Mutations in an antibody Fv modelled against an Aspergillaceae protein

The target is the primosomal protein N' 3' DNA-binding domain-containing protein from Aspergillaceae.

Target sequence (residues cited without a prefix): MTYNLSIEVFGPGDSPTHRSHWGFMINKPGNLEFGDLLQVEVIDSDRLWYGFAPRYATKIIDKAAVGMCKIADLTSQQRHDVIKVIEKVPAPRDSIGRCQDWTFDALLSLEIEELVPSGTSEFWKGMIGRPAREVAAACGTKWTAF

Starting Fv (heavy chain H: and light chain L:, each numbered sequentially): VH: QVQLQESGPGLVKPSETLSLTCTVSGFSVRLQNLHWVRQAPGKGLEWLGVIYHSGKTDYNTPFTSRLTISVDTSKNQFSLKLSSVTAADTAVYYCARRLTLSLGHWGQGTLVTVSS VL: EIVLTQSPDFQSVTPKEKVTITCRASQSVDSYLHWYQQKPDQSPKLLIKHASELQSGIPSRFSGSGSGTDFTLTINSLEAEDAATYYCQQSDSDLYTFGQGTKLEIK

Computed backbone of the complex, before any changes:
Amino acid sequence: MTYNLSIEVFGPGDSPTHRSHWGFMINKPGNLEFGDLLQVEVIDSDRLWYGFAPRYATKIIDKAAVGMCKIADLTSQQRHDVIKVIEKVPAPRDSIGRCQDWTFDALLSLEIEELVPSGTSEFWKGMIGRPAREVAAACGTKWTAF
Amino acid sequence: QVQLQESGPGLVKPSETLSLTCTVSGFSVRLQNLHWVRQAPGKGLEWLGVIYHSGKTDYNTPFTSRLTISVDTSKNQFSLKLSSVTAADTAVYYCARRLTLSLGHWGQGTLVTVSS
Amino acid sequence: EIVLTQSPDFQSVTPKEKVTITCRASQSVDSYLHWYQQKPDQSPKLLIKHASELQSGIPSRFSGSGSGTDFTLTINSLEAEDAATYYCQQSDSDLYTFGQGTKLEIK
Repeated sequence: MTYNLSIEVFGPGDSPTHRSHWGFMINKPGNLEFGDLLQVEVIDSDRLWYGFAPRYATKIIDKAAVGMCKIADLTSQQRHDVIKVIEKVPAPRDSIGRCQDWTFDALLSLEIEELVPSGTSEFWKGMIGRPAREVAAACGTKWTAF
Repeated sequence: QVQLQESGPGLVKPSETLSLTCTVSGFSVRLQNLHWVRQAPGKGLEWLGVIYHSGKTDYNTPFTSRLTISVDTSKNQFSLKLSSVTAADTAVYYCARRLTLSLGHWGQGTLVTVSS
Repeated sequence: EIVLTQSPDFQSVTPKEKVTITCRASQSVDSYLHWYQQKPDQSPKLLIKHASELQSGIPSRFSGSGSGTDFTLTINSLEAEDAATYYCQQSDSDLYTFGQGTKLEIK
């Protein structure tokens, strides 16, 4: 059947030093309770190193979650392909890149495989560093507020 | 529509470097995951390696010391260099594009003969 | 290295009959097993991706099945133009491999 692929946004991201966290959320249409979150998390705060940290069958809405922006519809095979592509995108290990930068790299990889629409990676590149409220406004009708 | 076309010399002397170019049309080489595959006369397909859109490469184990795959974005081309060739490297060489984790677009192939 | 072993290496078949070609992987490749057809003096052509997804423009007499380590390509009601060499290929590993090939000839 089909799944929704979205970028989920955590935290308000209102200052340059406190960006929102981004992750990919895969859920069945109409299920806002549980989904699969594909993301990176800090594994060494002194070096600002990230590691791939998927969370399957996890709660979509929590205190930190601001909303999510739908970016694609996926078949069951495409869901598997998305996971396989994303897990191979290197997590930041240069002490500079953060989760939003990784999300852009992952979106580019997905776009090249035609798993997300043309233009998706460029749109999200333009959103890096912006507050969640601006991201939500830019997403328009594809945004689901929590 | 993506199209790929291999080009290069048909004859290479032993111990020299085999150099081939694949010209891509219909898409930018920087937005592709691009592969080389070869086929010795009368034999099966042998995967050589890939260059990813990021510029990273993976090479088949027997070729890691001799193979270089690179991209020239100004010419919309990617290339293969295989050093220290022998008669065993005589083959038809194909370039191919990955889409949805499979090789869906192939060039026509170019025969390279290694002979003195 | 993931080794793909095809069976048979060669088969001579009568038109309109069913042909089955198998591919066995030395370890699981999940659904990342693809089938290619190569006619004499031509480039390989992708027939089936992800074990069972028939490519656009490929006749419906071709089908694929399997997952993990055991995969099958089936040609129902073989036609003369199906004389070719068939290869399986896995993309589960970053290092791709091909089966040794199965050559089909028409009696």

All structures and outcomes below are computed rather than measured, and real binding may differ.

Candidate 1. Carrying H:Thr100→Asn, H:Ser102→Thr and H:Gly104→Arg in CDR-H3, the binder is predicted to attach more firmly than the starting Fv. H:Asn100 keeps the main-chain hydrogen bond to Glu113 and adds one from its amide to that residue's backbone. The other two positions make no stable contact, and H:Arg97 loses its salt bridge to Glu114. The added bond may explain the gain, although no mutation is tested alone. This candidate becomes the template, the design on which further mutations are made.

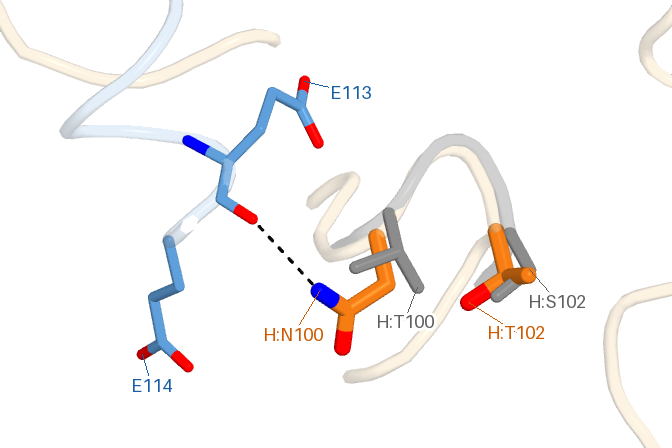
H:Thr100→Asn and H:Ser102→Thr with Glu113 and Glu114, showing old side chains in gray, new ones in orange and target residues in blue. Dashes in these pictures mark polar contacts in a single prediction; only those that persist from model to model count as bonds in the text.

Candidate 2. The mutation is H:Leu99→His, and the predicted hold on the target is looser. Both side chains rest against Glu113 and Glu114 from CDR-H3, and histidine adds a hydrogen bond to Glu114, so the contacts do not explain the decline. The template is unchanged.

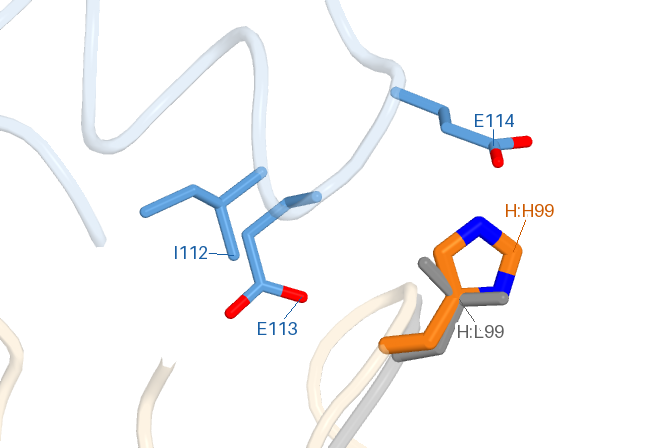
H:Leu99→His with Ile112, Glu113 and Glu114.

Candidate 3. In silico, the affinity of the variant with H:Lys56→Arg, H:Leu99→Gly, H:Asn100→Arg and L:Asp92→Tyr declines relative to the template. Glycine gives up the packing against Glu113 and Glu114, and L:Tyr92 cannot form the salt bridge to Lys84. H:Arg100 exchanges the amide's bond to Glu113 for a salt bridge to Asp81 and contact with Gln78 and Leu115, while H:Arg56 has no lasting partner. Even new salt bridges from H:Arg97 and H:Arg104 to Glu114 apparently fail to compensate, and the set is dropped.

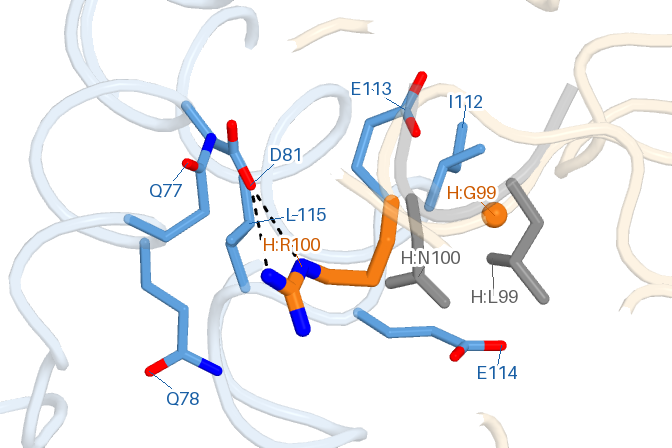
H:Asn100→Arg and H:Leu99→Gly with Gln78, Asp81, Glu113, Glu114 and Leu115.

Candidate 4. The combination of H:Leu99→Ala, L:Asp30→Gly and L:Asp92→Glu is predicted to enhance affinity over the template. H:Ala99 retains packing only against Glu114, but H:Asn100 gains a backbone-to-backbone bond with Glu113 and H:Arg97 recovers its salt bridge to Glu114. The smaller side chain may let CDR-H3 settle more favorably. L:Glu92 engages Lys84 as aspartate does, and L:Gly30 makes no stable contact. All three are carried forward.

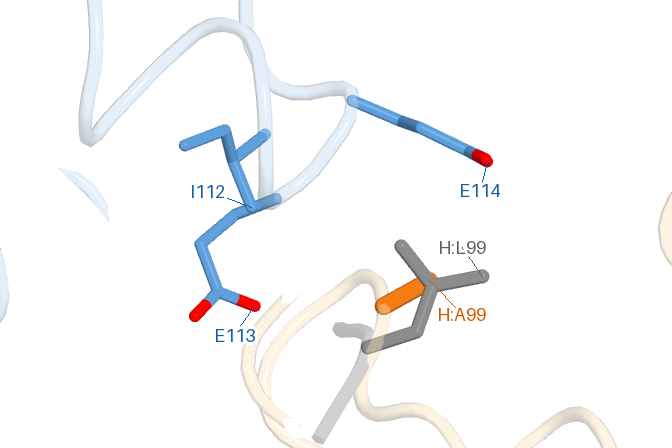
H:Leu99→Ala with Ile112, Glu113 and Glu114.

Candidate 5. Carrying H:Asn100→Tyr, H:Leu101→Arg, L:His50→Ser and L:Glu92→Tyr, the binder is expected to attach far less firmly. In the template, H:Asn100 bonds to Glu113, H:Leu101 lies against Asp81, Val85 and Glu113, L:His50 meets Gln77, and L:Glu92 pairs with Lys84. The mutant cannot be placed reliably on the target, so its contacts are unknown. The template stands.

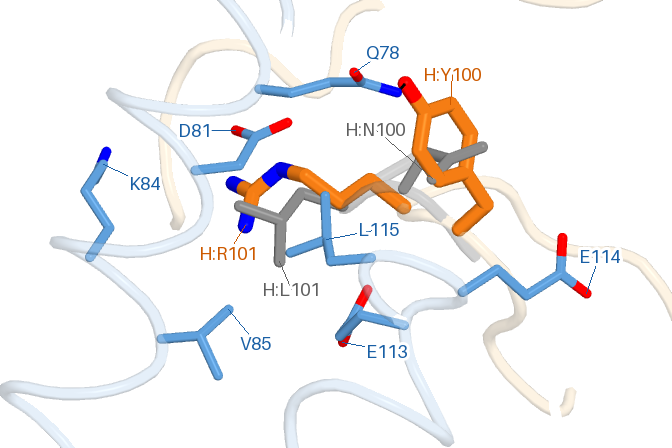
H:Asn100→Tyr and H:Leu101→Arg with Asp81, Lys84, Val85, Glu113 and Glu114.

Candidate 6. The mutations are H:Leu31→Lys, H:Asn33→His and H:Arg98→Gln, and the modelled hold is tighter. In CDR-H1, H:Lys31 lies against Leu108, which leucine only grazes, and H:His33 trades a hydrogen bond to Glu113 for packing against Ile112. In CDR-H3, H:Gln98 replaces the salt bridge to Glu113 with a hydrogen bond. Glu114 loses H:Arg97 and H:Ala99 as partners but gains a bond from H:Asn100. Better coverage of the hydrophobic pair Leu108 and Ile112 plausibly outweighs the lost charge pairs. This candidate becomes the template.

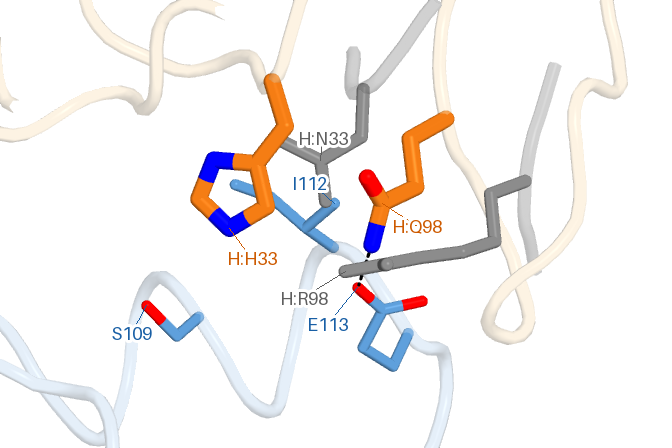
H:Arg98→Gln and H:Asn33→His with Ser109, Ile112 and Glu113.

Candidate 7. In silico, the affinity of the H:Ser54→Thr variant improves over the template. Serine at this CDR-H2 position has no persistent contact, whereas threonine sits against Asp105. Its extra methyl group probably fills a small gap, and the mutation is retained.

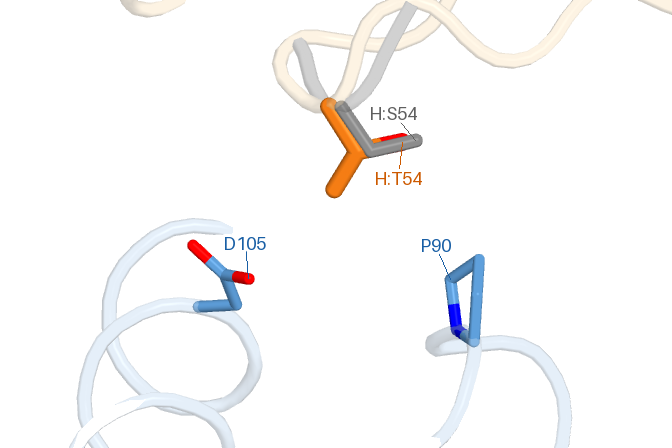
H:Ser54→Thr with Pro90 and Asp105.

Candidate 8. Together, H:Lys31→Phe, H:Asn100→Arg and L:Glu92→Lys are predicted to reduce affinity sharply. H:Phe31 still meets Leu108 but lacks the salt bridge to Glu122 that lysine makes in the current template. H:Arg100 reaches Asp81 at the cost of side-chain hydrogen bonds to Glu113 and Glu114. L:Lys92 keeps only the main-chain bond to Lys84, and H:Thr54 leaves Asp105. These losses probably add up, and the set is discarded.

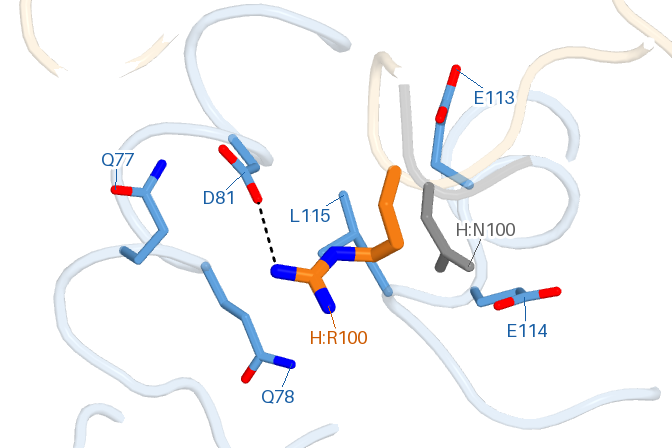
H:Asn100→Arg with Asp81, Glu113 and Glu114.

Candidate 9. Carrying H:Ser28→Leu, H:Gly55→Arg, L:Ser31→Tyr and L:Glu53→Gln, the binder is predicted to attach more firmly. In CDR-L1, L:Ser31 bonds only to Gln77, whereas tyrosine lies across Gln77 and Asp81 and hydrogen-bonds to both, reaching Gln77 at its backbone. L:Gln53 merely brushes Gln77, the two new heavy-chain residues have no stable partner, and H:Leu101 loses contact with Asp81. The tyrosine is the likeliest contributor, though it is not isolated here. All four enter the template.

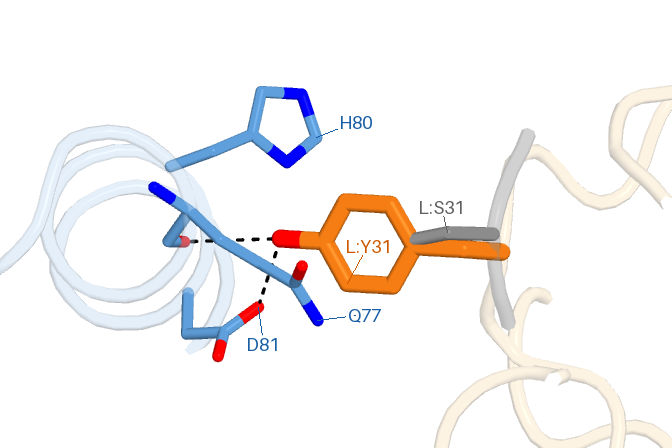
L:Ser31→Tyr with Gln77, His80 and Asp81.

Candidate 10. The mutation is L:Glu92→Ile, and the computed hold is neither appreciably tighter nor looser. This CDR-L3 position loses its salt bridge to Lys84 but keeps its main-chain hydrogen bond, suggesting that the charge pair contributes little. The template keeps glutamate.

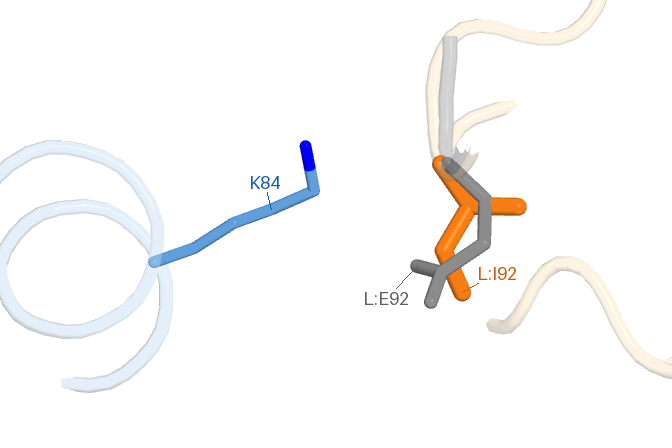
L:Glu92→Ile with Lys84.

Candidate 11. In silico, the affinity of the variant with H:Gln98→Tyr, H:Asn100→Lys and L:Tyr31→Leu falls far below that of the template. Both heavy-chain positions lose their hydrogen bonds to Glu113, although H:Lys100 forms a salt bridge with Glu114. L:Leu31 only grazes Gln77, without the tyrosine's bonds, and H:Lys31 parts from Glu122. A new charge pair seems a poor substitute for this hydrogen-bond network. None of the mutations is kept.

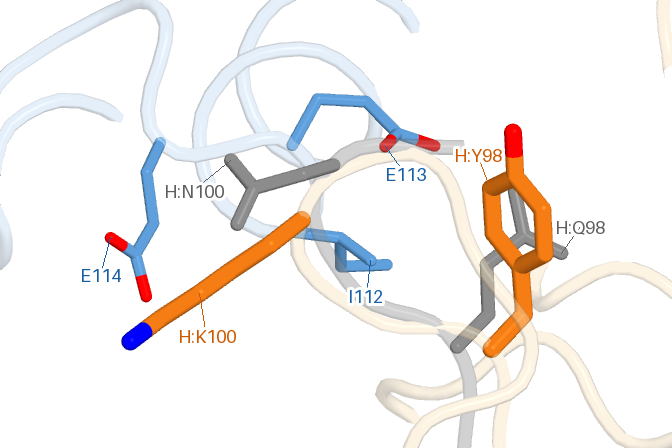
H:Asn100→Lys and H:Gln98→Tyr with Ile112, Glu113 and Glu114.

Candidate 12. The combination of H:Gln98→Asn, L:Tyr32→Phe and L:Ser93→Phe is predicted to reduce affinity greatly. The shorter H:Asn98 still bonds to Glu113 but no longer packs against it. Lacking a hydroxyl, L:Phe32 loses the bond to Asp81, and its contacts with His80 and Lys84 also disappear, as do the hydrogen bonds of neighboring L:Tyr31. L:Phe93 finds no stable partner. Disruption around Asp81, Glu113 or both may be responsible, despite a new salt bridge from H:Arg104 to Glu114. The template is unchanged.

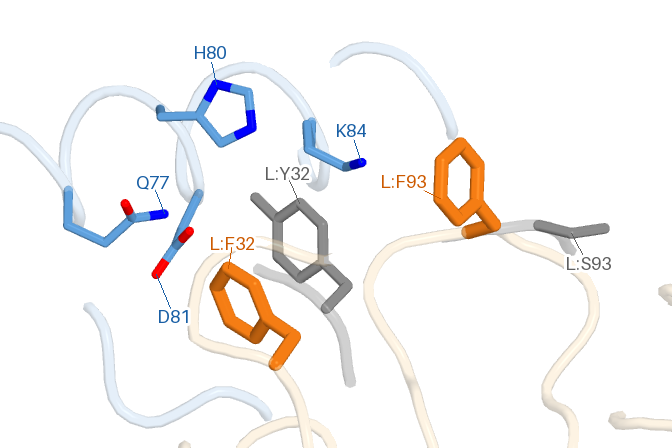
L:Tyr32→Phe and L:Ser93→Phe with Gln77, His80, Asp81 and Lys84.

Candidate 13. Carrying L:Ser93→Glu, the binder is expected to attach about as firmly as the template. Serine at this CDR-L3 position scarcely reaches Lys88, and glutamate forms no lasting contact despite its complementary charge. Serine stays.

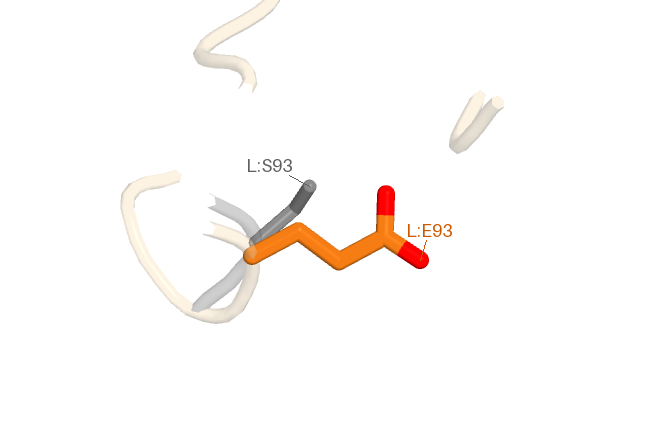
L:Ser93→Glu, with no target residue near enough to draw.

Candidate 14. The mutations are H:Thr54→Ile, H:Asn100→Asp and H:Leu101→Arg, and the predicted hold is looser. H:Ile54 keeps Asp105 and adds contact with Pro90. However, H:Asp100 loses the amide's hydrogen bonds and puts a negative charge beside Glu114, while H:Arg101 leaves Val85 and brings a positive charge near Lys88. Repulsion at either site could account for the decline, and the set is dropped.

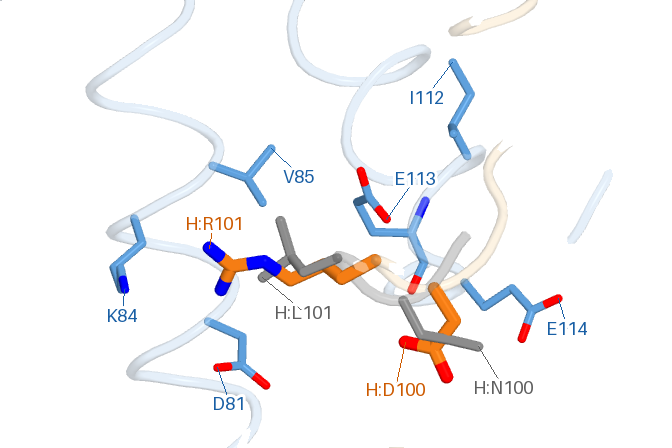
H:Asn100→Asp and H:Leu101→Arg with Val85, Ile112, Glu113 and Glu114.

Candidate 15. In silico, the affinity of the variant with H:Thr54→Ser, H:Asp58→Glu and L:Tyr31→Ser declines relative to the template. H:Ser54 gives up the packing against Asp105, consistent with candidate 7, and L:Ser31 retains only a marginal contact with Gln77. Neither acid at heavy-chain position 58 engages the target steadily, so the two reversions are the probable cause. The template stands.

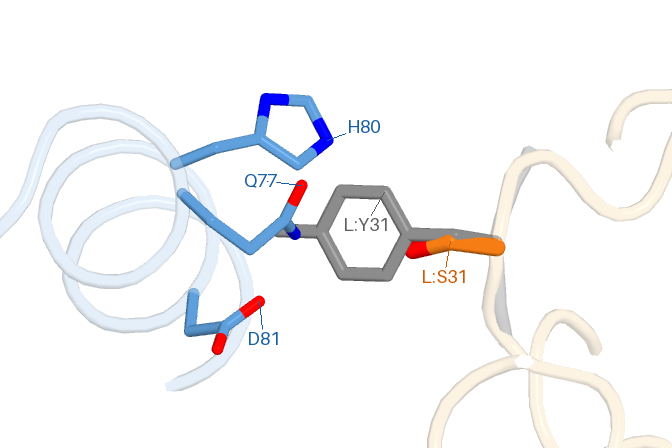
L:Tyr31→Ser with Gln77, His80 and Asp81.

Candidate 16. H:Gln98→Tyr, compared with the template, is predicted to reduce affinity severely. The ring still rests against Glu113, but the glutamine's hydrogen bond is lost, along with the bond from H:Asn100 to the Glu113 backbone. Tyrosine appears too bulky to preserve this polar arrangement, which could also explain much of the result for candidate 11. Glutamine is retained.

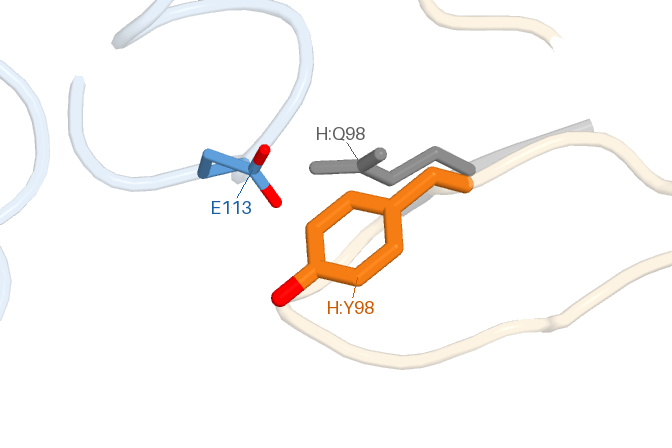
H:Gln98→Tyr with Glu113.

The best design overall is candidate 9, which also carries the mutations of candidates 1, 4, 6 and 7. Its interface is modelled with confidence, and it is predicted to bind far better than the starting Fv.

Final sequence: VH: QVQLQESGPGLVKPSETLSLTCTVSGFLVRKQHLHWVRQAPGKGLEWLGVIYHTRKTDYNTPFTSRLTISVDTSKNQFSLKLSSVTAADTAVYYCARQANLTLRHWGQGTLVTVSS VL: EIVLTQSPDFQSVTPKEKVTITCRASQSVGYYLHWYQQKPDQSPKLLIKHASQLQSGIPSRFSGSGSGTDFTLTINSLEAEDAATYYCQQSESDLYTFGQGTKLEIK

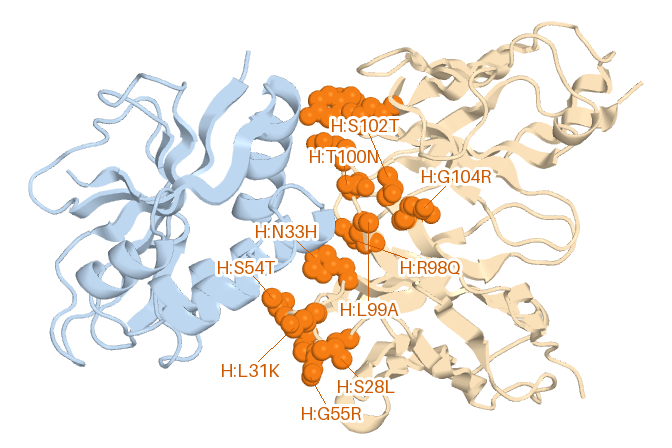
The whole final complex, with the target in pale blue, the binder in pale orange and side chains that differ from the start as orange spheres.

The predictions favor neutral amides facing Glu113 and Glu114, namely H:Gln98 and H:Asn100, with a small H:Ala99 between them and a hydrophobic H:Leu101 against Val85. Along the helix from Asp105 to Ile112, they favor side chains that combine packing surface with polar groups: H:Lys31, which also pairs with Glu122, H:His33, H:Thr54 and the unmutated H:His53, which bonds to Ser109 and the Asp105 backbone. On the light chain, L:Tyr31 and L:Tyr32 supply rings that cover the helix from Gln77 to Lys84 and hydroxyls that bond to Asp81. L:Glu92 and L:Asp94 pair with Lys84 and Lys88, respectively, although the first charge appears dispensable and the second is untested.

Single mutations argue against H:Tyr98, H:His99 and H:Ser54. With less certainty, because the mutations come in groups, the predictions also disfavor charged or aromatic replacements for H:Asn100, arginine in place of H:Leu101, and loss of either CDR-L1 tyrosine. In general, they favor preserving hydrogen bonds and close packing over adding salt bridges.